The binder covered a helical surface of its target, a DUF4351 domain-containing protein from Beggiatoa. Small glycine and alanine residues left shallow patches on this surface, flanked by larger hydrophobic, polar and charged side chains. All structures and binding outcomes described here were predicted in silico, and none was measured.

Target sequence, possibly one domain of the protein: MLAERVAIWYEEGVQKGMQAGMQAGMQEGLLKGIQQGREEGREQGREQGLMEGQATGIKNAMLAVLTMRFGKVSPVLQQAINDIHEITQLEDLMRQAVIIDSLTTFQQLIHSTNH

Starting minibinder, 94 residues: LKEEVKLAEVAIKALKQSFLEFKLREELKATGTEDDPEAEDEILERNIEKYEPVEEKMKEKMAEILADPNLTRETFIDRFLEAFLEAIDVAFAL

Backbone model:
């Protein structure tokens, strides 16, 4: 009777201690995961913003050069340029904006690479 | 060659405008001050000052390129574009 009650009390105390330890470990892992996710999200947003800024800079310079050389750039061509997101493609097109013979040829270049 | 120099100057000006617009949008959003015209002026003034080294390096590179007695149209374009694309990378890392 008494020994049986003591065994029950001991087992309950061990089980509560194990649950508290597991909860503390899960809570710590959850906090680290949330903290790690915040840092990754903030850095990812900063890197994406820098790439978008670089792409916008190339696009605006390209449009300014094309406008100087050929006059008005059509809304269709402006949209086609704005839809390009690869920096290397924009760099190649910036070179073409300076050297290419006509706006029509420039549009054909974009169409063939962009679909 | 004269036309290519003019095109380079147009591209350089467009880059500065793009940088300033980008920084303005980014900083207004980050501070939540989209409705504050004094914040706009402060952001632009700071970033114009931050951009000065980039602008000065581009002027220096252009002067160096144009000082080459063996300069051709093709070598001007190549050297300008190399410097220009580097300036983009530097500017948007600020």
């Amino acid at each position: 009777m008494l020994a049986e009650r003591v065994a029950i009390w001991y087992e309950e105390g061990v089980q509560k201690g194990m649950q508290a330890g597991m909860q503390a470990g899960m809570q710590e892992g959850l906090l680290k995961g949330i903290q790690q996710g915040r840092e990754e999200g903030r850095e990812q947003g900063r890197e994406q913003g820098l790439m978008e800024g670089q792409a916008t800079g190339i696009k605006n310079a390209m449009l300014a050069v094309l406008t100087m050389r050929f006059g008005k750039v059509s809304p269709v061509l402006q949209q086609a340029i704005n839809d390009i997101h690869e920096i290397t493609q924009l760099e190649d097109l910036m070179r073409q904006a300076v050297i290419i013979d006509s706006l029509t040829t420039f549009q054909q270049l974009i169409h063939s690479t962009n679909h | 060659l004269k036309e290519e120099v003019k095109l380079a100057e147009v591209a350089i000006k467009a880059l500065k405008q793009s940088f300033l617009e980008f920084k303005l949008r980014e900083e207004l959003k980050a501070t939540g001050t989209e409705d504050d015209p004094e914040a706009e002026d402060e952001i632009l003034e700071r970033n114009i000052e931050k951009y000065e080294p980039v602008e000065e390096k581009m002027k220096e590179k252009m002067a160096e390129i144009l000082a080459d007695p063996n300069l051709t149209r093709e070598t001007f374009i190549d050297r300008f574009l190399e410097a220009f694309l580097e300036a983009i990378d530097v500017a948007f890392a600020l």

The binder's first helix ran along the target from Met68 and Arg69, past Ala64, Ala61 and Asn60, to Gly53. Its third helix reached from target Val98 and Ile99, past Arg95 and Glu91, to Gln54 and Gly57. Each mutant was built on the current lead, initially the starting design, and compared with it.

## Mutant 1: V10S

My reading of V10S was that it probably made no real difference to predicted affinity. Val10, in the binder's first helix, had rested against target Ala64 and Met68. The smaller, polar serine held no steady contact, and the binder adopted a different pose, which may have offset the lost packing. The change was not kept.

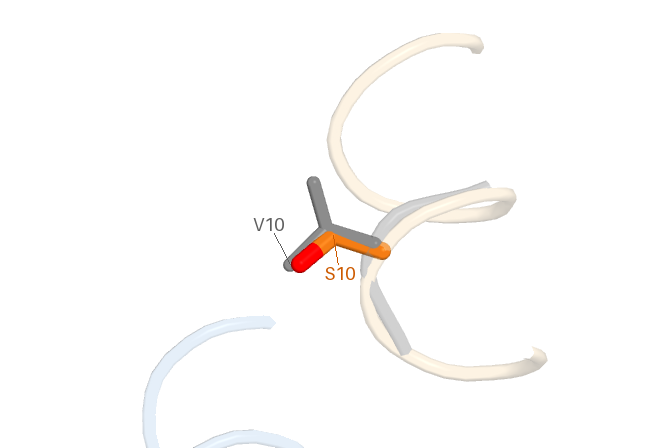
V10S, with the old binder overlaid on the new pose and no target residue near enough to draw; close-ups show old side chains in gray, new ones in orange and target residues in blue. In every panel, a dashed line is a polar contact in that particular model; only those that persist from model to model count as bonds in the text.

## Mutant 2: L85F

Against the target, L85F made for a better predicted binder. Leu85, in the third helix, had lain against target Glu91. With a shift in pose, phenylalanine kept that contact and also reached Met94. Aromatic rings pack well against methionine, which plausibly explained the gain. This mutant became the current lead.

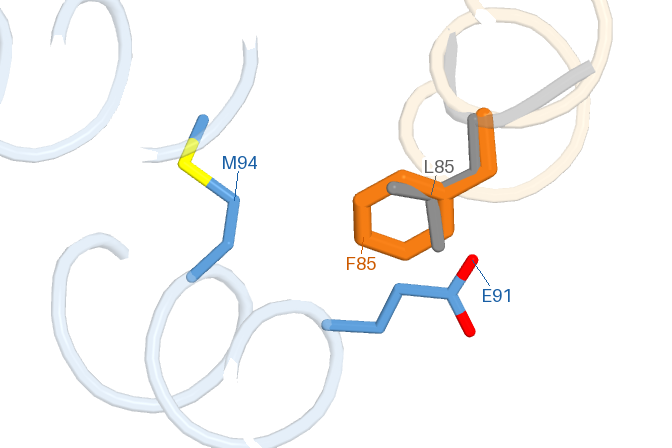
L85F beside target Glu91 and Met94, with the old binder overlaid on the new pose.

## Mutant 3: D89S

As I saw it, D89S was immaterial to modelled binding. Binder Asp89 had hydrogen-bonded to target Gln54, which the shorter serine only grazed, while binder Phe92 settled onto target Gly57. The hydrogen bond was apparently dispensable, or the new packing compensated. The lead was unchanged.

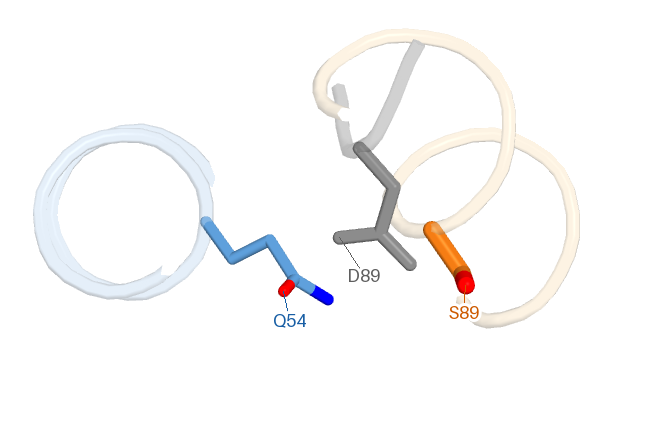
D89S beside target Gln54.

## Mutant 4: E21A, E56D and K59F

I read E21A, E56D and K59F together as a probable loss in predicted affinity. Binder position 21 gave up a faint contact with target Leu31. In the second helix, position 56 had no steady contact in either form, and Phe59 merely brushed target Val6. These marginal differences did not explain the loss, and the changes were dropped.

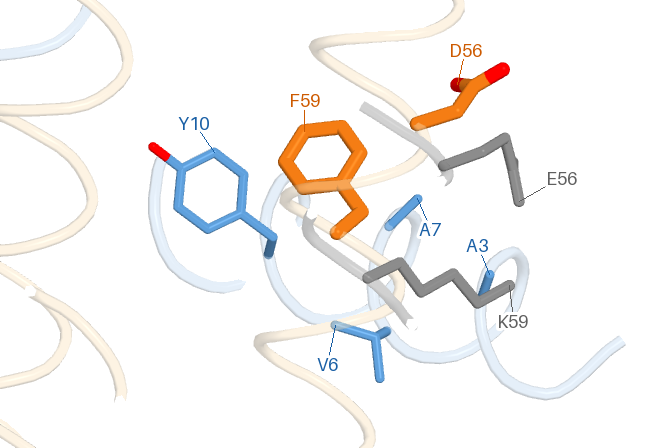
K59F and E56D near target Ala3, Val6, Ala7 and Tyr10.

## Mutant 5: K6A

K6A left the binder's predicted hold on the target about the same. Both lysine and alanine at this first-helix position lay against target Met68, suggesting that the contact needed neither a long side chain nor a charge. The lead retained lysine.

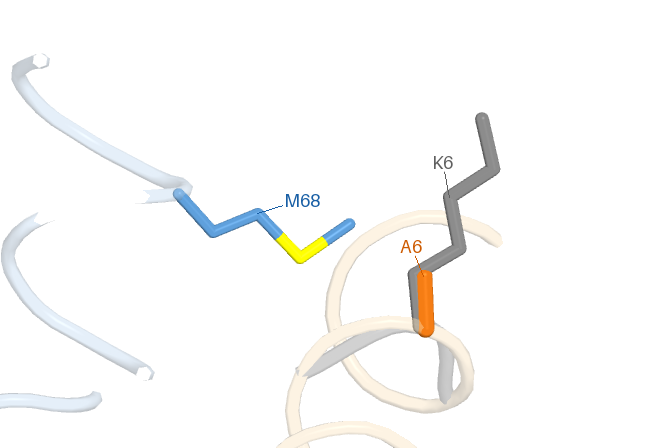
K6A beside target Met68, with the old binder overlaid on the new pose.

## Mutant 6: E9A, R25F and E55P

In my view, E9A, R25F and E55P amounted to a loss for modelled binding. In the shifted pose, binder Ala9 gained contact with target Trp9, position 25 moved from target Ile34 to Arg46, and Pro55 grazed target Tyr10. Proline may have disturbed the second helix, but its effect was not isolated. The mutant was set aside.

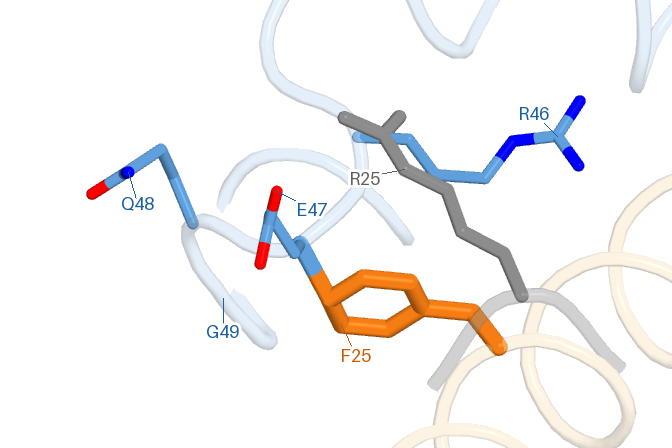
R25F near target Arg46, Glu47, Gln48 and Gly49, with the old binder overlaid on the new pose.

## Mutant 7: V5I, E9W and K16M

My assessment of V5I, E9W and K16M was a probable fall in computed affinity. None of these first-helix positions touched the target steadily before or after, yet the pose was different. The added hydrophobic bulk found no partner, and the contacts gave no direct reason for the loss. None was kept.

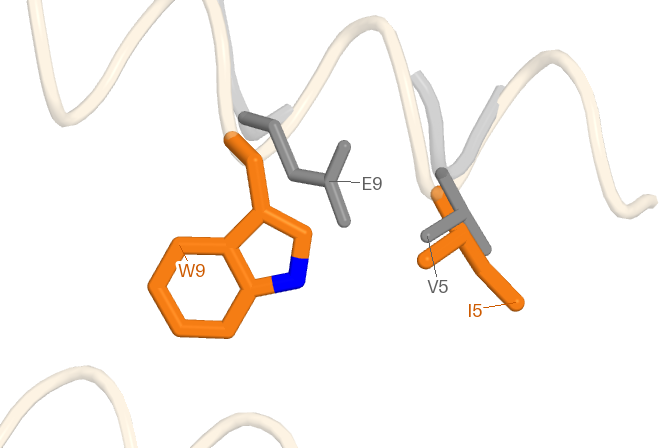
E9W and V5I, with the old binder overlaid on the new pose and no target residue near enough to draw.

## Mutant 8: L66K

Against the target, L66K yielded an essentially unchanged binder in the prediction. Neither leucine nor lysine at this second-helix position made steady contact, consistent with a charge being tolerated away from the interface. The current lead stood.

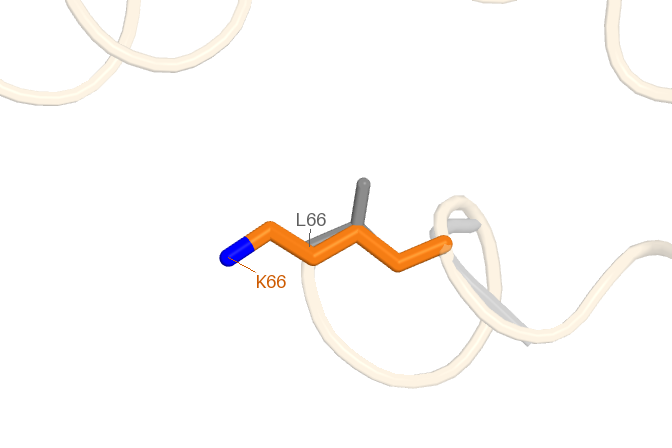
L66K, with the old binder overlaid on the new pose and no target residue in range.

## Mutant 9: A11N, E26D and L44K

To my eye, A11N, E26D and L44K were a severe loss for predicted binding. The mutant could not be placed on the target with confidence. Binder Ala11 had lightly touched target Ala61, Val65 and Met94, whereas Glu26 and Leu44 had no steady contacts. A larger, polar asparagine may have fitted that hydrophobic niche poorly, although the other changes could have affected the fold. All were discarded.

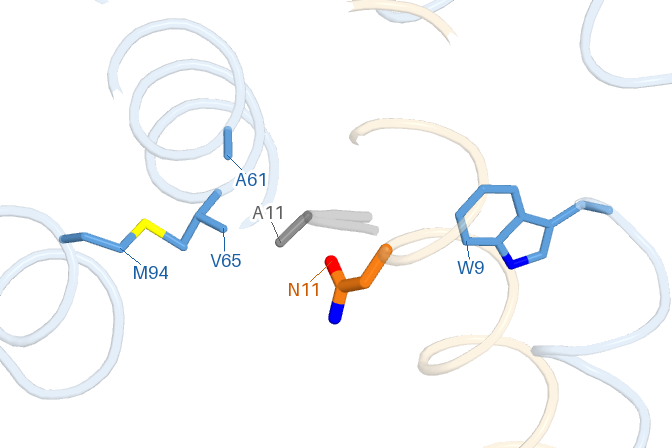
A11N near target Trp9, Ala61, Val65 and Met94, with the mutant overlaid on the earlier design's pose.

## Mutant 10: E9W, K13Q and F85L

I took E9W, K13Q and F85L to be a probable loss in modelled affinity. Binder Trp9 again found no steady partner, and Gln13 only skimmed target Met22. Leucine at position 85 kept target Glu91 but lost Met94. That agreed with the earlier benefit of phenylalanine, though the accompanying changes may have contributed. The lead kept Phe85.

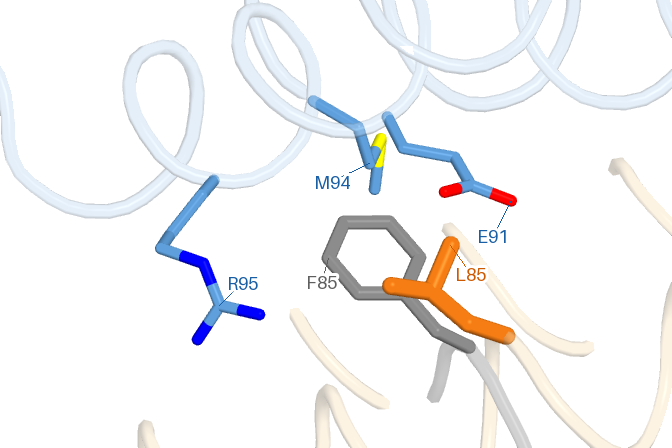
F85L beside target Glu91, Met94 and Arg95.

## Mutant 11: K29H, I88N and D89S

Together, K29H, I88N and D89S produced a better predicted binder for this target. Binder Ile88 had leaned on target Gln54 and Ile58. Asparagine gave up Ile58 but stayed against Gln54 and hydrogen-bonded to its backbone. Ser89 again only grazed Gln54, binder Phe92 again gained target Gly57, and position 29 moved from target Glu43 to Gly41.

Since D89S alone had been neutral, the backbone hydrogen bond was an attractive explanation, but I88N was not isolated. This mutant became the current lead.

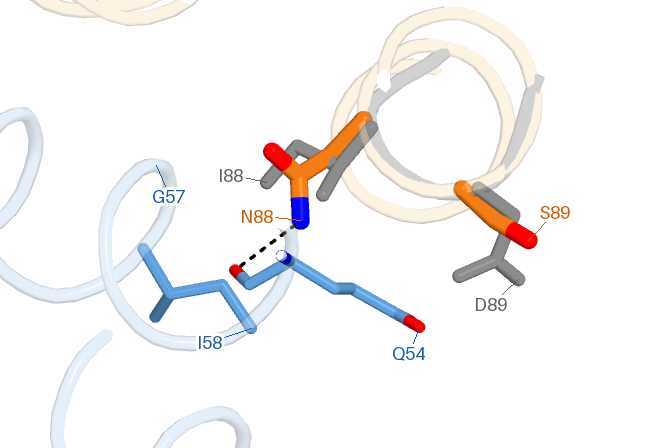
I88N and D89S beside target Gln54, Gly57 and Ile58, with the old binder overlaid on the new pose.

## Mutant 12: K6A, N47L and L66K

As I judged it, K6A, N47L and L66K were a gain for computed binding. Binder Ala6 now touched target Met68 only lightly, and second-helix positions 47 and 66 remained without steady contacts. As the pose shifted, binder Phe22 gained packing against target Glu52.

K6A and L66K had each been neutral on an earlier lead, so N47L or the combination may have acted indirectly, perhaps by stabilizing the helix. All were carried forward.

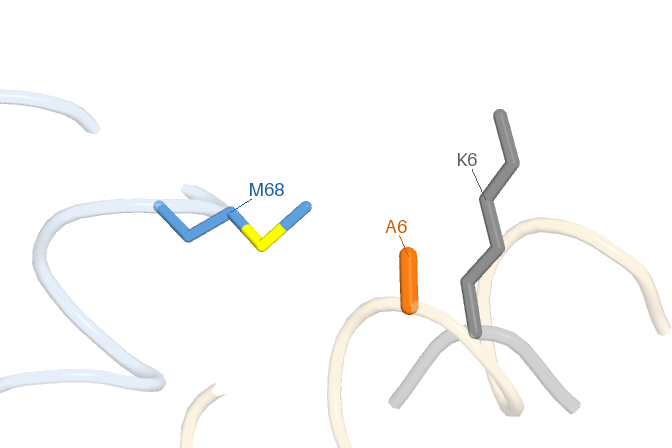
K6A beside target Met68.

## Mutant 13: A14G, E26G and K59A

My reading of A14G, E26G and K59A was a probable drop in predicted affinity. Binder Ala14 had sat against target Ala61, whereas glycine only brushed Met18. Position 26 lost a faint contact with target Gly49, and position 59 had no steady contact either way. Binder Leu7 gained target Val65, but Phe92 lost Gly57. The glycines may have both removed packing and loosened the first helix. The mutant was not retained.

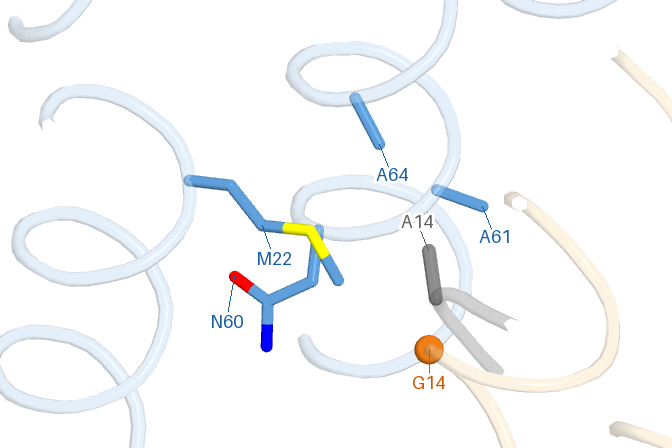
A14G near target Met22, Asn60, Ala61 and Ala64.

## Mutant 14: H29K

H29K gave a binder predicted to hold the target about equally well. In the current lead, His29 had packed against and hydrogen-bonded to target Arg38, while the restored lysine made no steady contact. This suggested that position 29 had contributed little to the gain in mutant 11. Histidine remained in the lead.

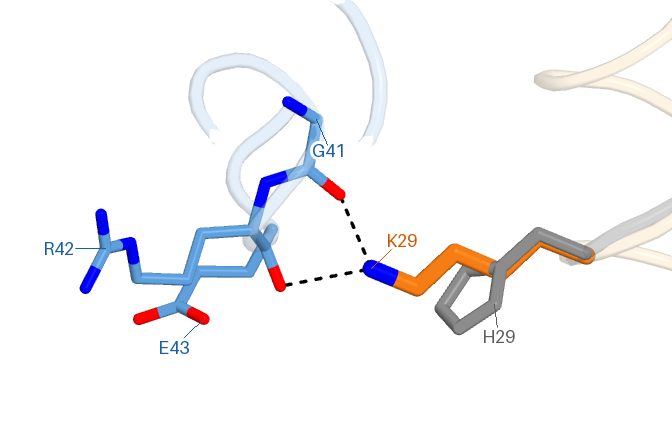
H29K near target Gly41, Arg42 and Glu43, with the old binder overlaid on the new pose.

## Mutant 15: E42A

In my view, E42A was of no consequence for modelled binding. This second-helix position lacked steady target contact with either side chain, so removing its charge presumably cost the interface nothing. The change was not adopted.

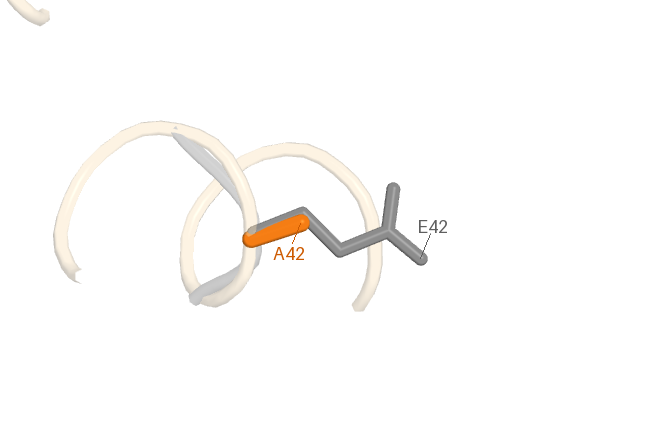
E42A, with the old binder overlaid on the new pose and no target residue close enough to draw.

## Mutant 16: A14L

I read A14L as a probable loss in computed affinity. Binder position 14 moved from target Ala61 to Ala64, and binder Val10 lost its own contact with Ala64, although Ser18 gained packing on target Asn60. Leucine seemed too bulky for this close approach between helices. Alanine was retained.

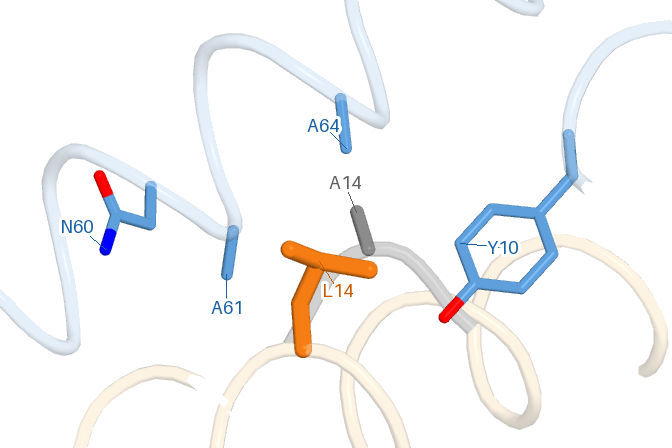
A14L near target Tyr10, Asn60, Ala61 and Ala64.

## Mutant 17: V10L, R73V and F85N

Against the target, V10L, R73V and F85N made for a far worse predicted binder. Leu10 preserved valine's contacts with target Ala64 and Met68, while position 73 lost light contacts with target Val98 and Ile99. Asn85 kept target Glu91 but lost Met94, as did binder Leu81.

Binder Leu7 and Ser18 gained packing on target Val65 and Asn60, respectively. Uncovering Met94 was a plausible cause of the loss, though no single change could be held responsible. The mutant was discarded.

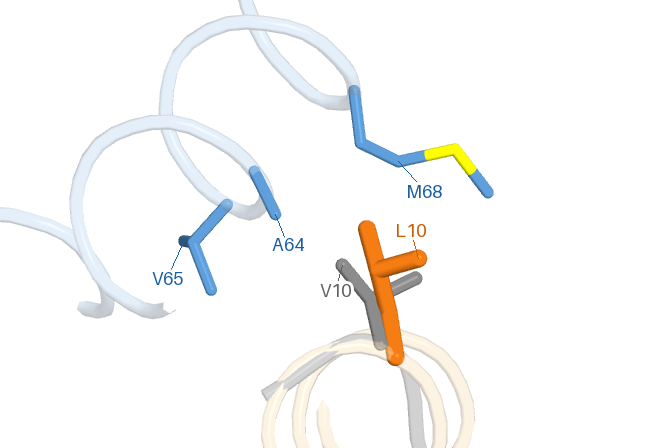
V10L beside target Ala64, Val65 and Met68, with the old binder overlaid on the new pose.

## Mutant 18: E4P

As I saw it, E4P was a gain for predicted binding. The pose shifted, but neither side chain touched the target steadily, so direct contacts did not explain the result. Proline is often tolerated in a helix's first turn and may have stiffened the start of this one. The change was kept.

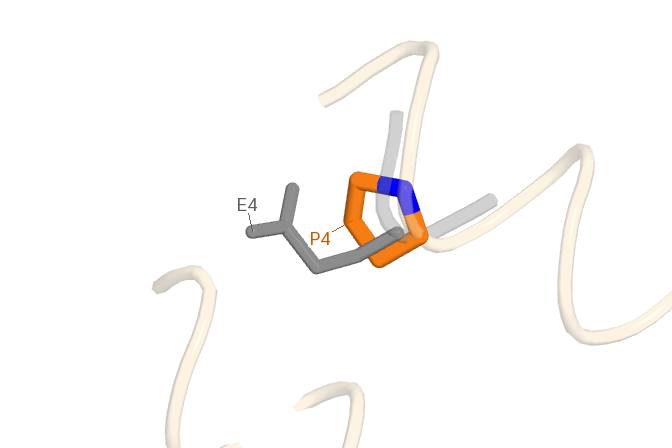
E4P, with no target residue near enough to draw.

## What the predictions favored

The best design was mutant 18, which carried E4P, K6A, K29H, N47L, L66K, L85F, I88N and D89S. It was predicted to bind far better than the starting design, with a confidently modelled interface.

Final sequence: LKEPVALAEVAIKALKQSFLEFKLREELHATGTEDDPEAEDEILERLIEKYEPVEEKMKEKMAEIKADPNLTRETFIDRFLEAFFEANSVAFAL

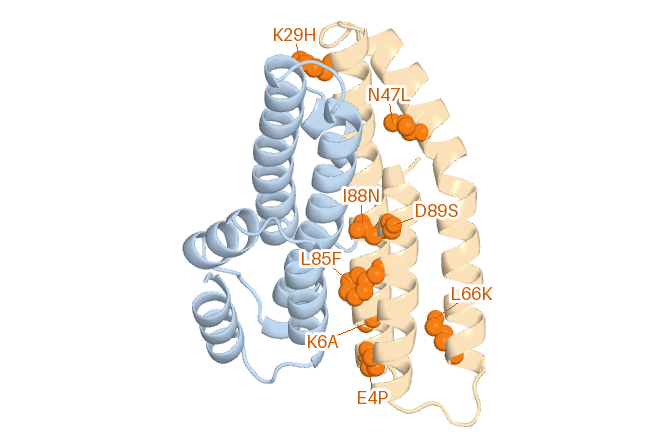
The final complex, with the target in pale blue, the binder in pale orange and side chains that differ from the start as orange spheres.

Along the binder's first helix, the predictions favored compact side chains facing the target's alanines, most clearly Ala14 against target Ala61. Val10 covered target Ala64 and Met68, although serine was tolerated, and alanine sufficed at position 6. Leu7 met target Met68 and Arg69, Ser18 hydrogen-bonded to Asn60, and Phe22 lay over Glu52 and Gly53.

Along the third helix, the predictions favored large hydrophobic side chains, with the best evidence for Phe85 reaching target Met94. Leu81 covered target Met94 and Arg95, Ile77 met Val98 and Ile99, Phe84 lay on Ala61, and Phe92 spanned Gly53, Gln54 and Gly57. Polar anchors came from Asp78, salt-bridged to target Arg95, and Asn88, bonded to the backbone of Gln54. Most of these positions were never varied, so their support was structural only. Binder Arg73 remained close to the like-charged target Arg69.

The predictions argued against leucine at binder position 14 and against giving up the ring at position 85. Less certainly, because the changes came in groups, they disfavored asparagine at position 11, glycine or proline in the middle of a helix, and bulky hydrophobic residues with no target surface to meet.